# Designing a minibinder against a Breoghania monooxygenase family protein

The target is an antibiotic biosynthesis monooxygenase family protein from Breoghania sp.

Target sequence: MSNLFSIVEITIKPQQRGAYLDPLRELLRKGATSGAFLSQKIHINPRKPSTVVVTLRWTSEEAMRAFQNSDLIHDFLNETAGCLAGPSIYKTFTIESEQTLL

Starting minibinder: MTIEELDKIEKEVDKGMEFLKERYKNAPDFSLDDSDIYFSALEVYYYFKYLLKEMKKDYENGEYDEANKDPEEKLKADEEFLKLVDEYLKQ

This is the structural model for those sequences.
Amino acid sequence: MSNLFSIVEITIKPQQRGAYLDPLRELLRKGATSGAFLSQKIHINPRKPSTVVVTLRWTSEEAMRAFQNSDLIHDFLNETAGCLAGPSIYKTFTIESEQTLL
Amino acid sequence: MTIEELDKIEKEVDKGMEFLKERYKNAPDFSLDDSDIYFSALEVYYYFKYLLKEMKKDYENGEYDEANKDPEEKLKADEEFLKLVDEYLKQ
């Protein structure tokens, strides 16, 4: 079980969030079906409508690299390029500790 | 600025993207930082391709984008962008 965790912060043009989120949901669904993630979450803040945050816990380093090399990610980036207001921020970590409440 | 000039730059962007993809695919020792850098760079290449596509539409149709009503300012901004692409590809 991998401790690899990624956070992606995306800044989106006005009124383009729906056009970004639809392909994003499909990308994450297909990645999950192919076994890339142990978890995948899309986060929004109603007070910051131009910002979307994605968090991913990867199944393994091998699964992460396979997803990153896949046509799925290339097709997604090509489809959504016009939605971006600026560069996204990608950060990947090793999870040091985890506590589940409830 | 001509469609031929934009097509030439797009080909250079495509070459840069293919080099990035092959390097990442074939480098089994990429670190976590290398993975973040790869995704960031890949996104930049697709963004460049998107903007080049939009610029070709503008020059094919003779239309200004909504954010720039002055043709001289649009041309200047487009030329500055293409210079940034060229500088990025030379890294």

Every structure and binding outcome here is a prediction drawn from a computed interface, not a measurement.

## Step 1: A27V + Y47R

This pair ranks level with the starting design, which remains the template, the best design so far. In a binder loop, Ala27 makes a backbone hydrogen bond to target Arg65, whereas valine only brushes that residue. On the binder's second helix, Arg47 is as loosely engaged as the tyrosine it replaces, skimming target Ala81, Leu84 and Gly86.

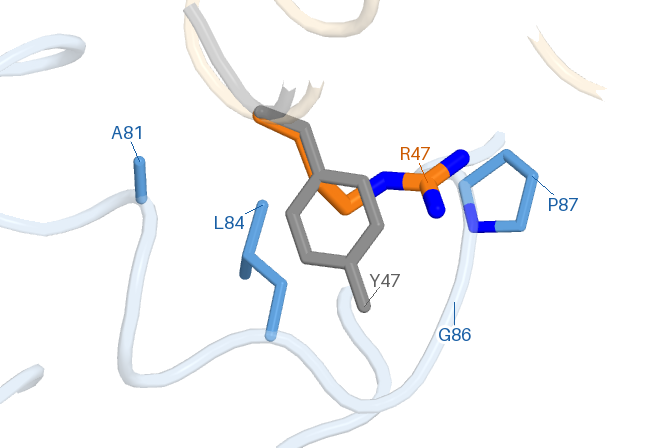
Y47R beside target Ala81, Leu84, Gly86 and Pro87, with the old side chain gray, the new one orange and target residues blue. Dashes in these pictures mark polar contacts in a single prediction; some don't hold up in repeat predictions, and the text doesn't count them.

## Step 2: K25L + Y50K

These replacements are predicted to weaken binding greatly, and no reliable pose emerges. Binder Lys25, on the first helix, only grazes target Arg65 and Asn69, while Tyr50, on the second, covers target Ala81 and Gly82. Such small residues leave a shallow surface that plausibly suits a flat ring better than a charged lysine, though K25L may contribute too.

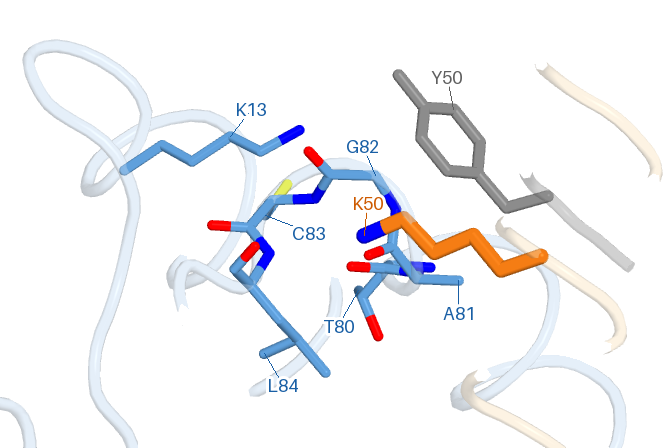
Y50K, laid onto the earlier design's pose, near target Ala81 and Gly82.

## Step 3: F30A + Y47R

The variant ranks about the same, so the template stands. Binder loop residue 30 is in only faint contact with target Glu61 and Arg65, whether phenylalanine or alanine, which suggests that its ring contributes little. Arg47 again sits loosely near target Ala81 and Leu84.

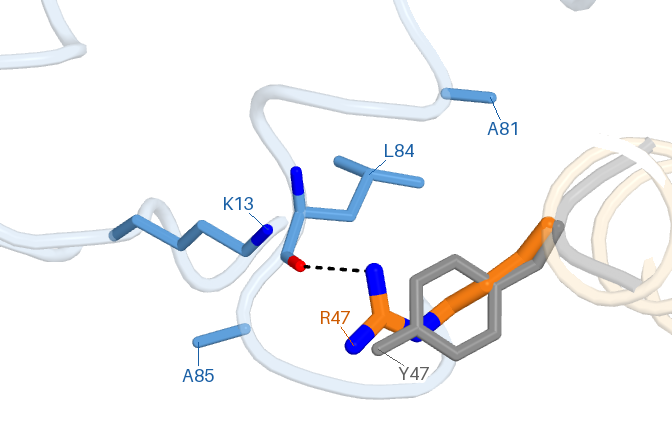
Y47R with target Lys13, Ala81, Leu84 and Ala85.

## Step 4: Y38K + F39H

This combination is far inferior by the score and cannot be placed confidently on the target. In the template's second helix, Tyr38 leans on target Gln68, and Phe39 nestles among target Gln68, Ile73 and Tyr90. Histidine is smaller and more polar than phenylalanine, so it probably serves this largely hydrophobic site poorly. The neighboring lysine could add to the damage.

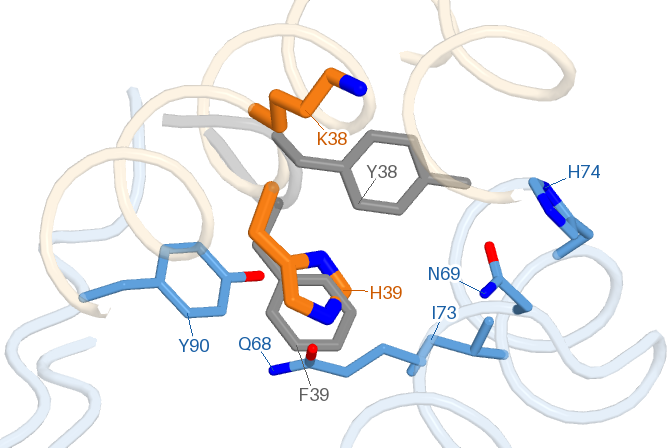
F39H and Y38K with target Gln68, Asn69, Ile73, His74 and Tyr90.

## Step 5: S35G + D36V

Both changes lie in the binder's second helix, and together they are expected to hurt. Glycine gives up the hydrogen bond from Ser35 to target Gln68. Asp36 lies along the target strand from Tyr90 to Thr92, hydrogen-bonding to the backbone and side chain of Thr92. Valine still touches target Tyr90 and Lys91 but has no polar side chain to make those bonds. Both new residues also favor helices only weakly.

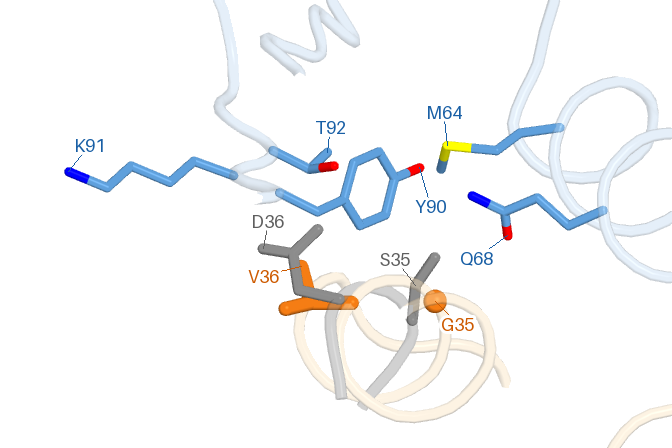
D36V and S35G with target Met64, Gln68, Tyr90, Lys91 and Thr92.

## Step 6: Y24M + S35W

This pair is predicted to boost binding and becomes the template. Binder Trp35 keeps serine's hydrogen bond to target Gln68 while spreading its large ring over target Met64, Arg65 and Gln68. On the first helix, Met24 trades tyrosine's contacts with target Arg65, Gln68 and Asn69 for a backbone hydrogen bond to Asn69.

Elsewhere, binder Phe39 reaches target Leu77 and Val44 meets target Pro87, while Tyr38 leaves target Gln68, and the Leu42 packing and Tyr46 hydrogen bond at target His74 lapse. Extra surface buried by tryptophan is a likely source of the gain, but methionine may help by making room.

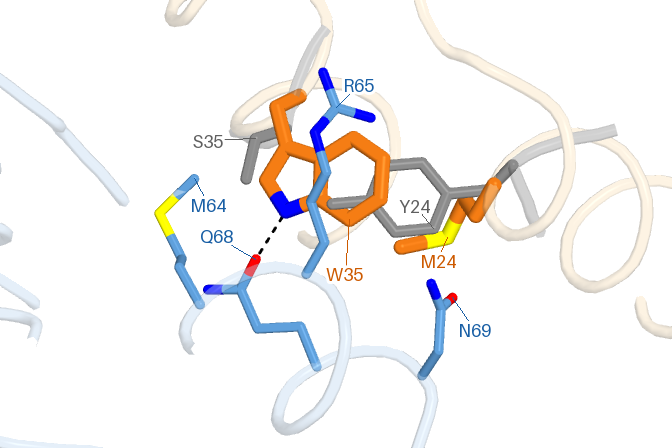
S35W and Y24M with target Met64, Arg65, Gln68 and Asn69.

## Step 7: F39Q + Y46L

The design ranks much worse, with no trustworthy pose. Binder Phe39 had bridged target Gln68, Ile73, Leu77 and Tyr90, and Tyr46, two turns along, had rested on target His74, Leu77 and Asn78. Glutamine brings a polar amide to a greasy patch, and leucine covers less surface than tyrosine. As in step 4, losing Phe39 is a suspect, though again it does not change alone.

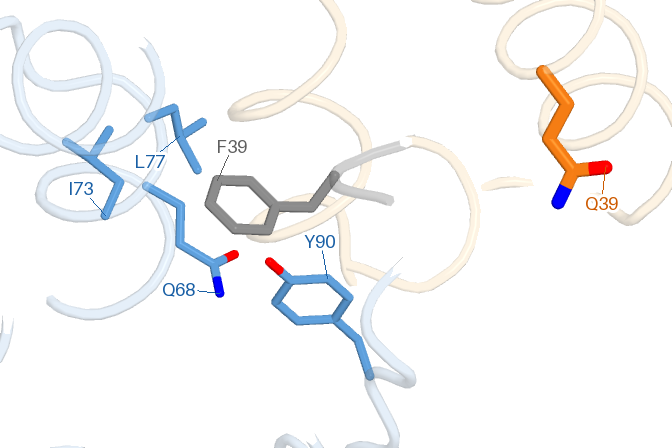
F39Q, laid onto the earlier design's pose, among target Gln68, Ile73, Leu77 and Tyr90.

## Step 8: K25G + L75I

These replacements are predicted to diminish binding. Binder residue 25 only skims target Asn69 before and after, and residue 75, on the third helix, has no lasting target contact. Binder Trp35 loses its hydrogen bond to target Gln68, although the contacts with target His74 return. The interface offers little explanation; glycine may destabilize the first helix.

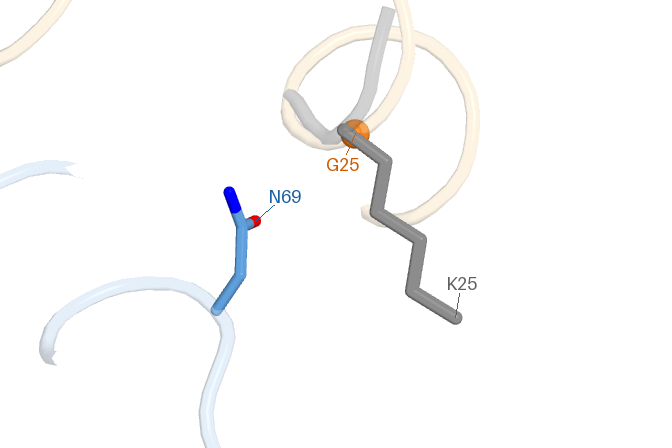
K25G beside target Asn69.

## Step 9: L32G + L89M

The variant is predicted to bind far more weakly. Early in the binder's second helix, Leu32 sits against target Leu4, Thr92 and Phe93. Glycine, with no side chain, retains just a trace of contact with Thr92, and binder Trp35 also slips off target Arg65. Binder Leu89, on the third helix, has only a slight touch on target Pro87 to lose, so the missing hydrophobic packing at 32 is the likelier cause.

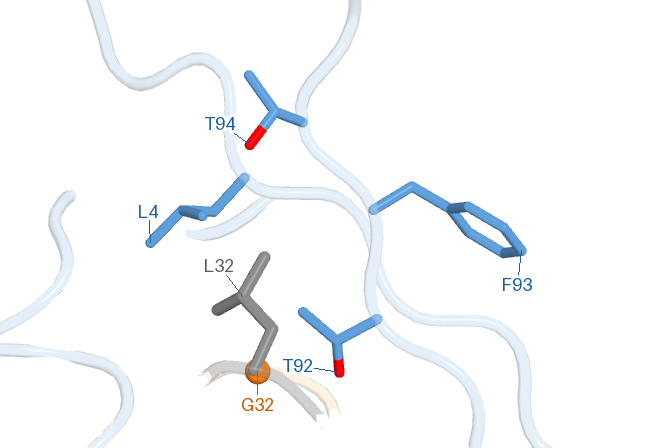
L32G with target Leu4, Thr92, Phe93 and Thr94.

## Step 10: E43K + Y47R

This pair is expected to hurt severely. Midway along the binder's second helix, Glu43 lies against target Leu77, Leu84, Ser88 and Tyr90, hydrogen-bonding to the Ser88 backbone and the Ser88 and Tyr90 side chains. Lysine keeps only the Leu77 contact and a bond to Ser88, while binder Arg47 settles on target Gly86. Since Y47R was tolerated earlier, the probable problem is that lysine's amine cannot accept hydrogen bonds as a carboxylate does.

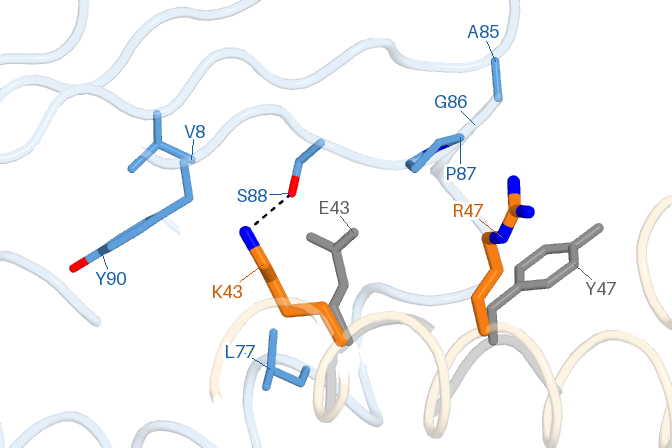
E43K and Y47R with target Leu77, Gly86, Ser88 and Tyr90.

## Step 11: Y46F + Y50F

Removing these two hydroxyl groups is predicted to weaken binding. The binder's rings keep their partners: target His74, Leu77 and Asn78 for residue 46, and target Ala81 and Gly82 for residue 50. Only the distant bond from binder Trp35 to target Gln68 disappears. The contacts leave the result largely unexplained, though hydroxyls may suit these partly exposed sites.

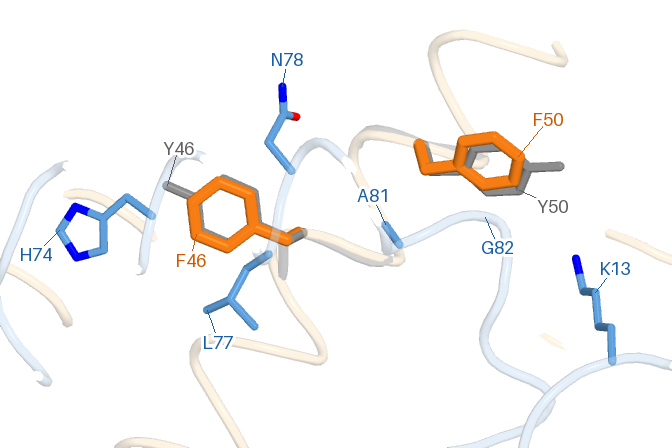
Y46F and Y50F with target His74, Leu77, Asn78, Ala81 and Gly82.

## Step 12: M24S + Y50L

The result is far inferior by the score. Binder Ser24 still hydrogen-bonds to target Asn69, but Leu50 reaches only target Ala81, leaving Gly82 uncovered. Binder Trp35, Phe39 and Ser40 also lose contacts with target Gln68, Leu77 and Tyr90, respectively. Alongside step 2, this suggests that position 50 needs a broad ring, although the smaller residue at 24 may share the blame.

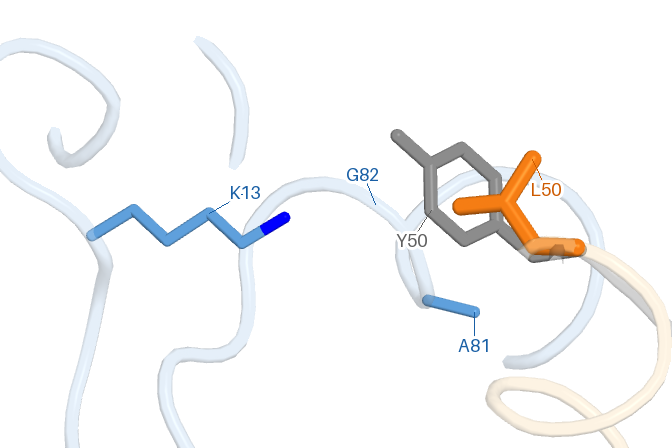
Y50L with target Lys13, Ala81 and Gly82.

## Step 13: D36I + Q91Y

This variant ranks worse. Binder Ile36 touches target Thr92 but forfeits aspartate's hydrogen bonds there and its packing on target Tyr90 and Lys91. At the binder's C-terminus, tyrosine loses the contact that Gln91 made with target Gly86. Binder Glu43 also drops its bond to target Tyr90, and new packing by Tyr47 does not appear to compensate. As in step 5, a branched hydrophobic residue seems a poor substitute for Asp36.

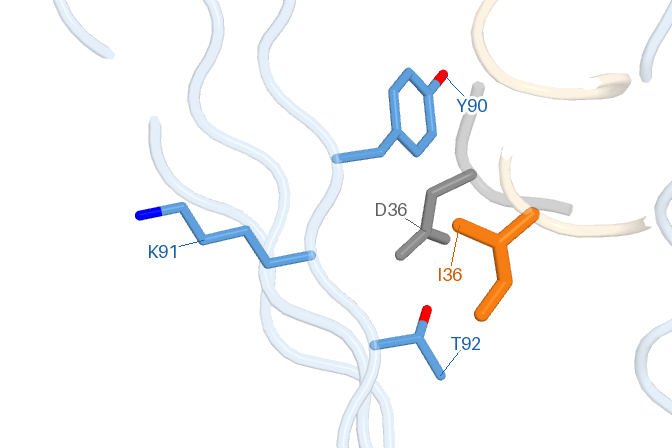
D36I with target Tyr90, Lys91 and Thr92.

## Step 14: E43F + Y88P

Together these are predicted to diminish binding sharply. Binder Phe43 finds target Val8, Leu77 and Ser88, but all of glutamate's hydrogen bonds vanish. On the binder's third helix, Tyr88 had covered the target loop from Leu84 to Pro87 and bonded to the Gly86 backbone. Proline makes no stable contact and may distort the helix. Either loss could be costly.

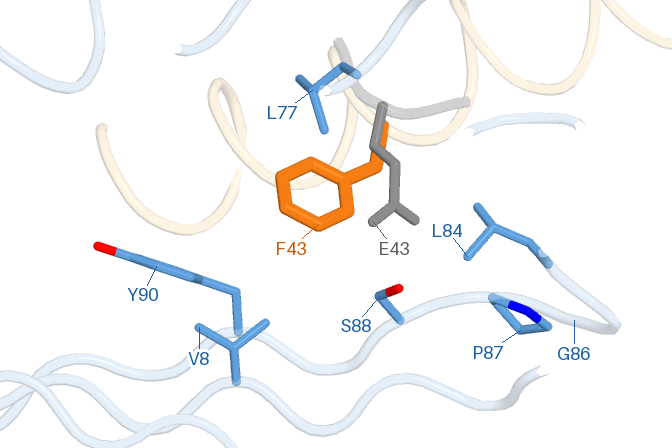
E43F with target Val8, Leu77, Leu84, Ser88 and Tyr90.

## Step 15: M24F + A27S

The pair is expected to hurt. Binder Phe24 gains packing on target Arg65, Gln68 and Asn69, and its backbone bond moves from Asn69 to Arg65. Ser27 preserves alanine's backbone bond to target Arg65. However, binder Leu32 leaves target Leu4, Trp35 loses its bond to target Gln68, and Phe39 leaves target Leu77. A ring at 24 may crowd the tryptophan, buying local contacts at the expense of the wider fit.

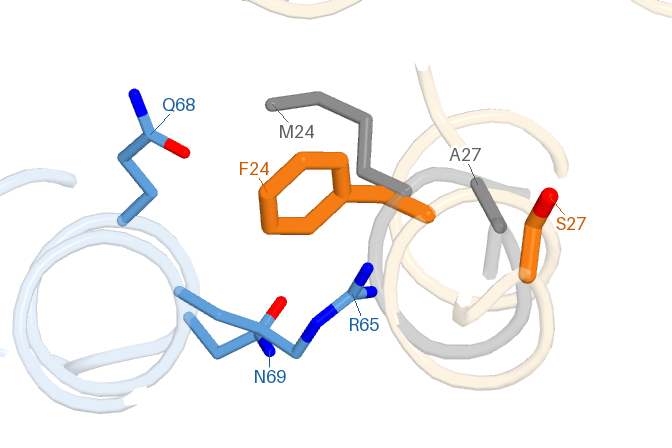
M24F and A27S with target Arg65, Gln68 and Asn69.

## Step 16: W35S + F39I

Shrinking these two binder residues is predicted to weaken binding. Ser35 merely grazes target Met64 and Gln68, where tryptophan made broad contact. Ile39 holds target Tyr90 but no longer spans Gln68, Ile73 and Leu77. A pose survives, unlike in the variants with histidine or glutamine at 39, hinting that hydrophobic character matters there as well as size.

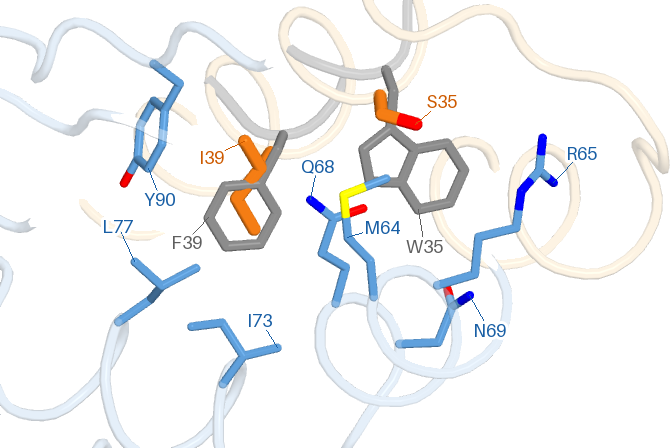
F39I and W35S with target Met64, Arg65, Gln68, Ile73, Leu77 and Tyr90.

## Step 17: V13A + Y47R

This pair is predicted to strengthen binding and is carried forward. Binder Arg47 now lies against target Leu84 and Gly86, where tyrosine made only glancing contact. Residue 13, on the binder's first helix, stays off the target, though alanine could adjust how the helices pack. Binder Leu42 and Tyr46 regain their contacts with target His74, but those also returned in several poorer variants. Because Y47R brought no gain in steps 1 and 3, its benefit may depend on V13A or on the replacements from step 6.

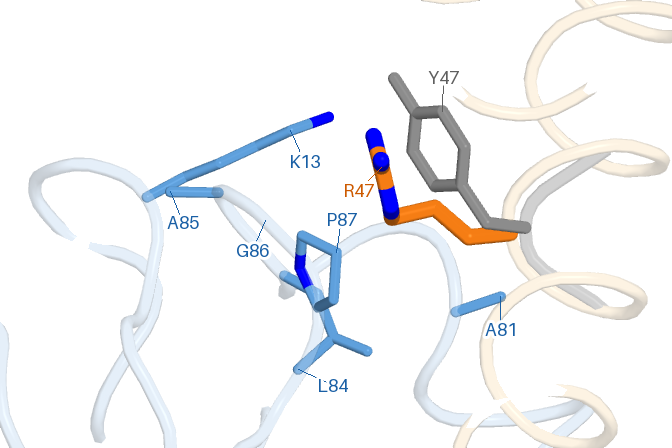
Y47R with target Lys13, Ala81, Leu84, Ala85, Gly86 and Pro87.

## The resulting design

The best design carries V13A + Y24M + S35W + Y47R. It ranks far better than the start, and its interface is predicted with confidence.

Final sequence: MTIEELDKIEKEADKGMEFLKERMKNAPDFSLDDWDIYFSALEVYYRFKYLLKEMKKDYENGEYDEANKDPEEKLKADEEFLKLVDEYLKQ

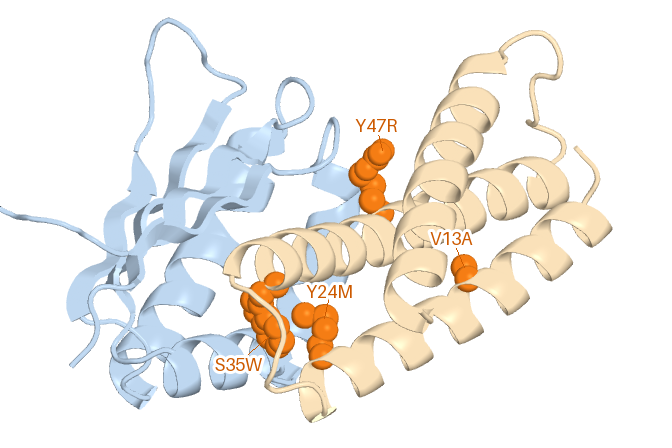
The whole final complex, with the target pale blue, the binder pale orange and side chains that differ from the start as orange spheres.

## What this target wants

The predictions favor an interface carried by the binder's second helix, with hydrophobic packing around well-placed polar groups. Leu32 supplies a nonpolar side chain for target Leu4 and Thr92, Trp35 a large ring against target Arg65, and Phe39 a hydrophobic ring across target Gln68, Ile73, Leu77 and Tyr90. Carboxylates are favored at binder positions 36 and 43, where aspartate bonds to target Thr92 and glutamate to target Ser88 and Tyr90.

Farther along, binder Leu42 and Tyr46 cover target His74 and Leu77, and Tyr50 covers target Ala81 and Gly82, with tyrosines preferred to a pair of phenylalanines. In this setting, the models also favor methionine at binder position 24, alanine at 13 and arginine at 47, beside target Leu84 and Gly86.

Every replacement was tested in a pair, so individual preferences remain inferences. With that caution, the predictions argue against polar or smaller residues at binder position 39, nonaromatic residues at 46 and 50, loss of either carboxylate, and glycine or proline in the helices.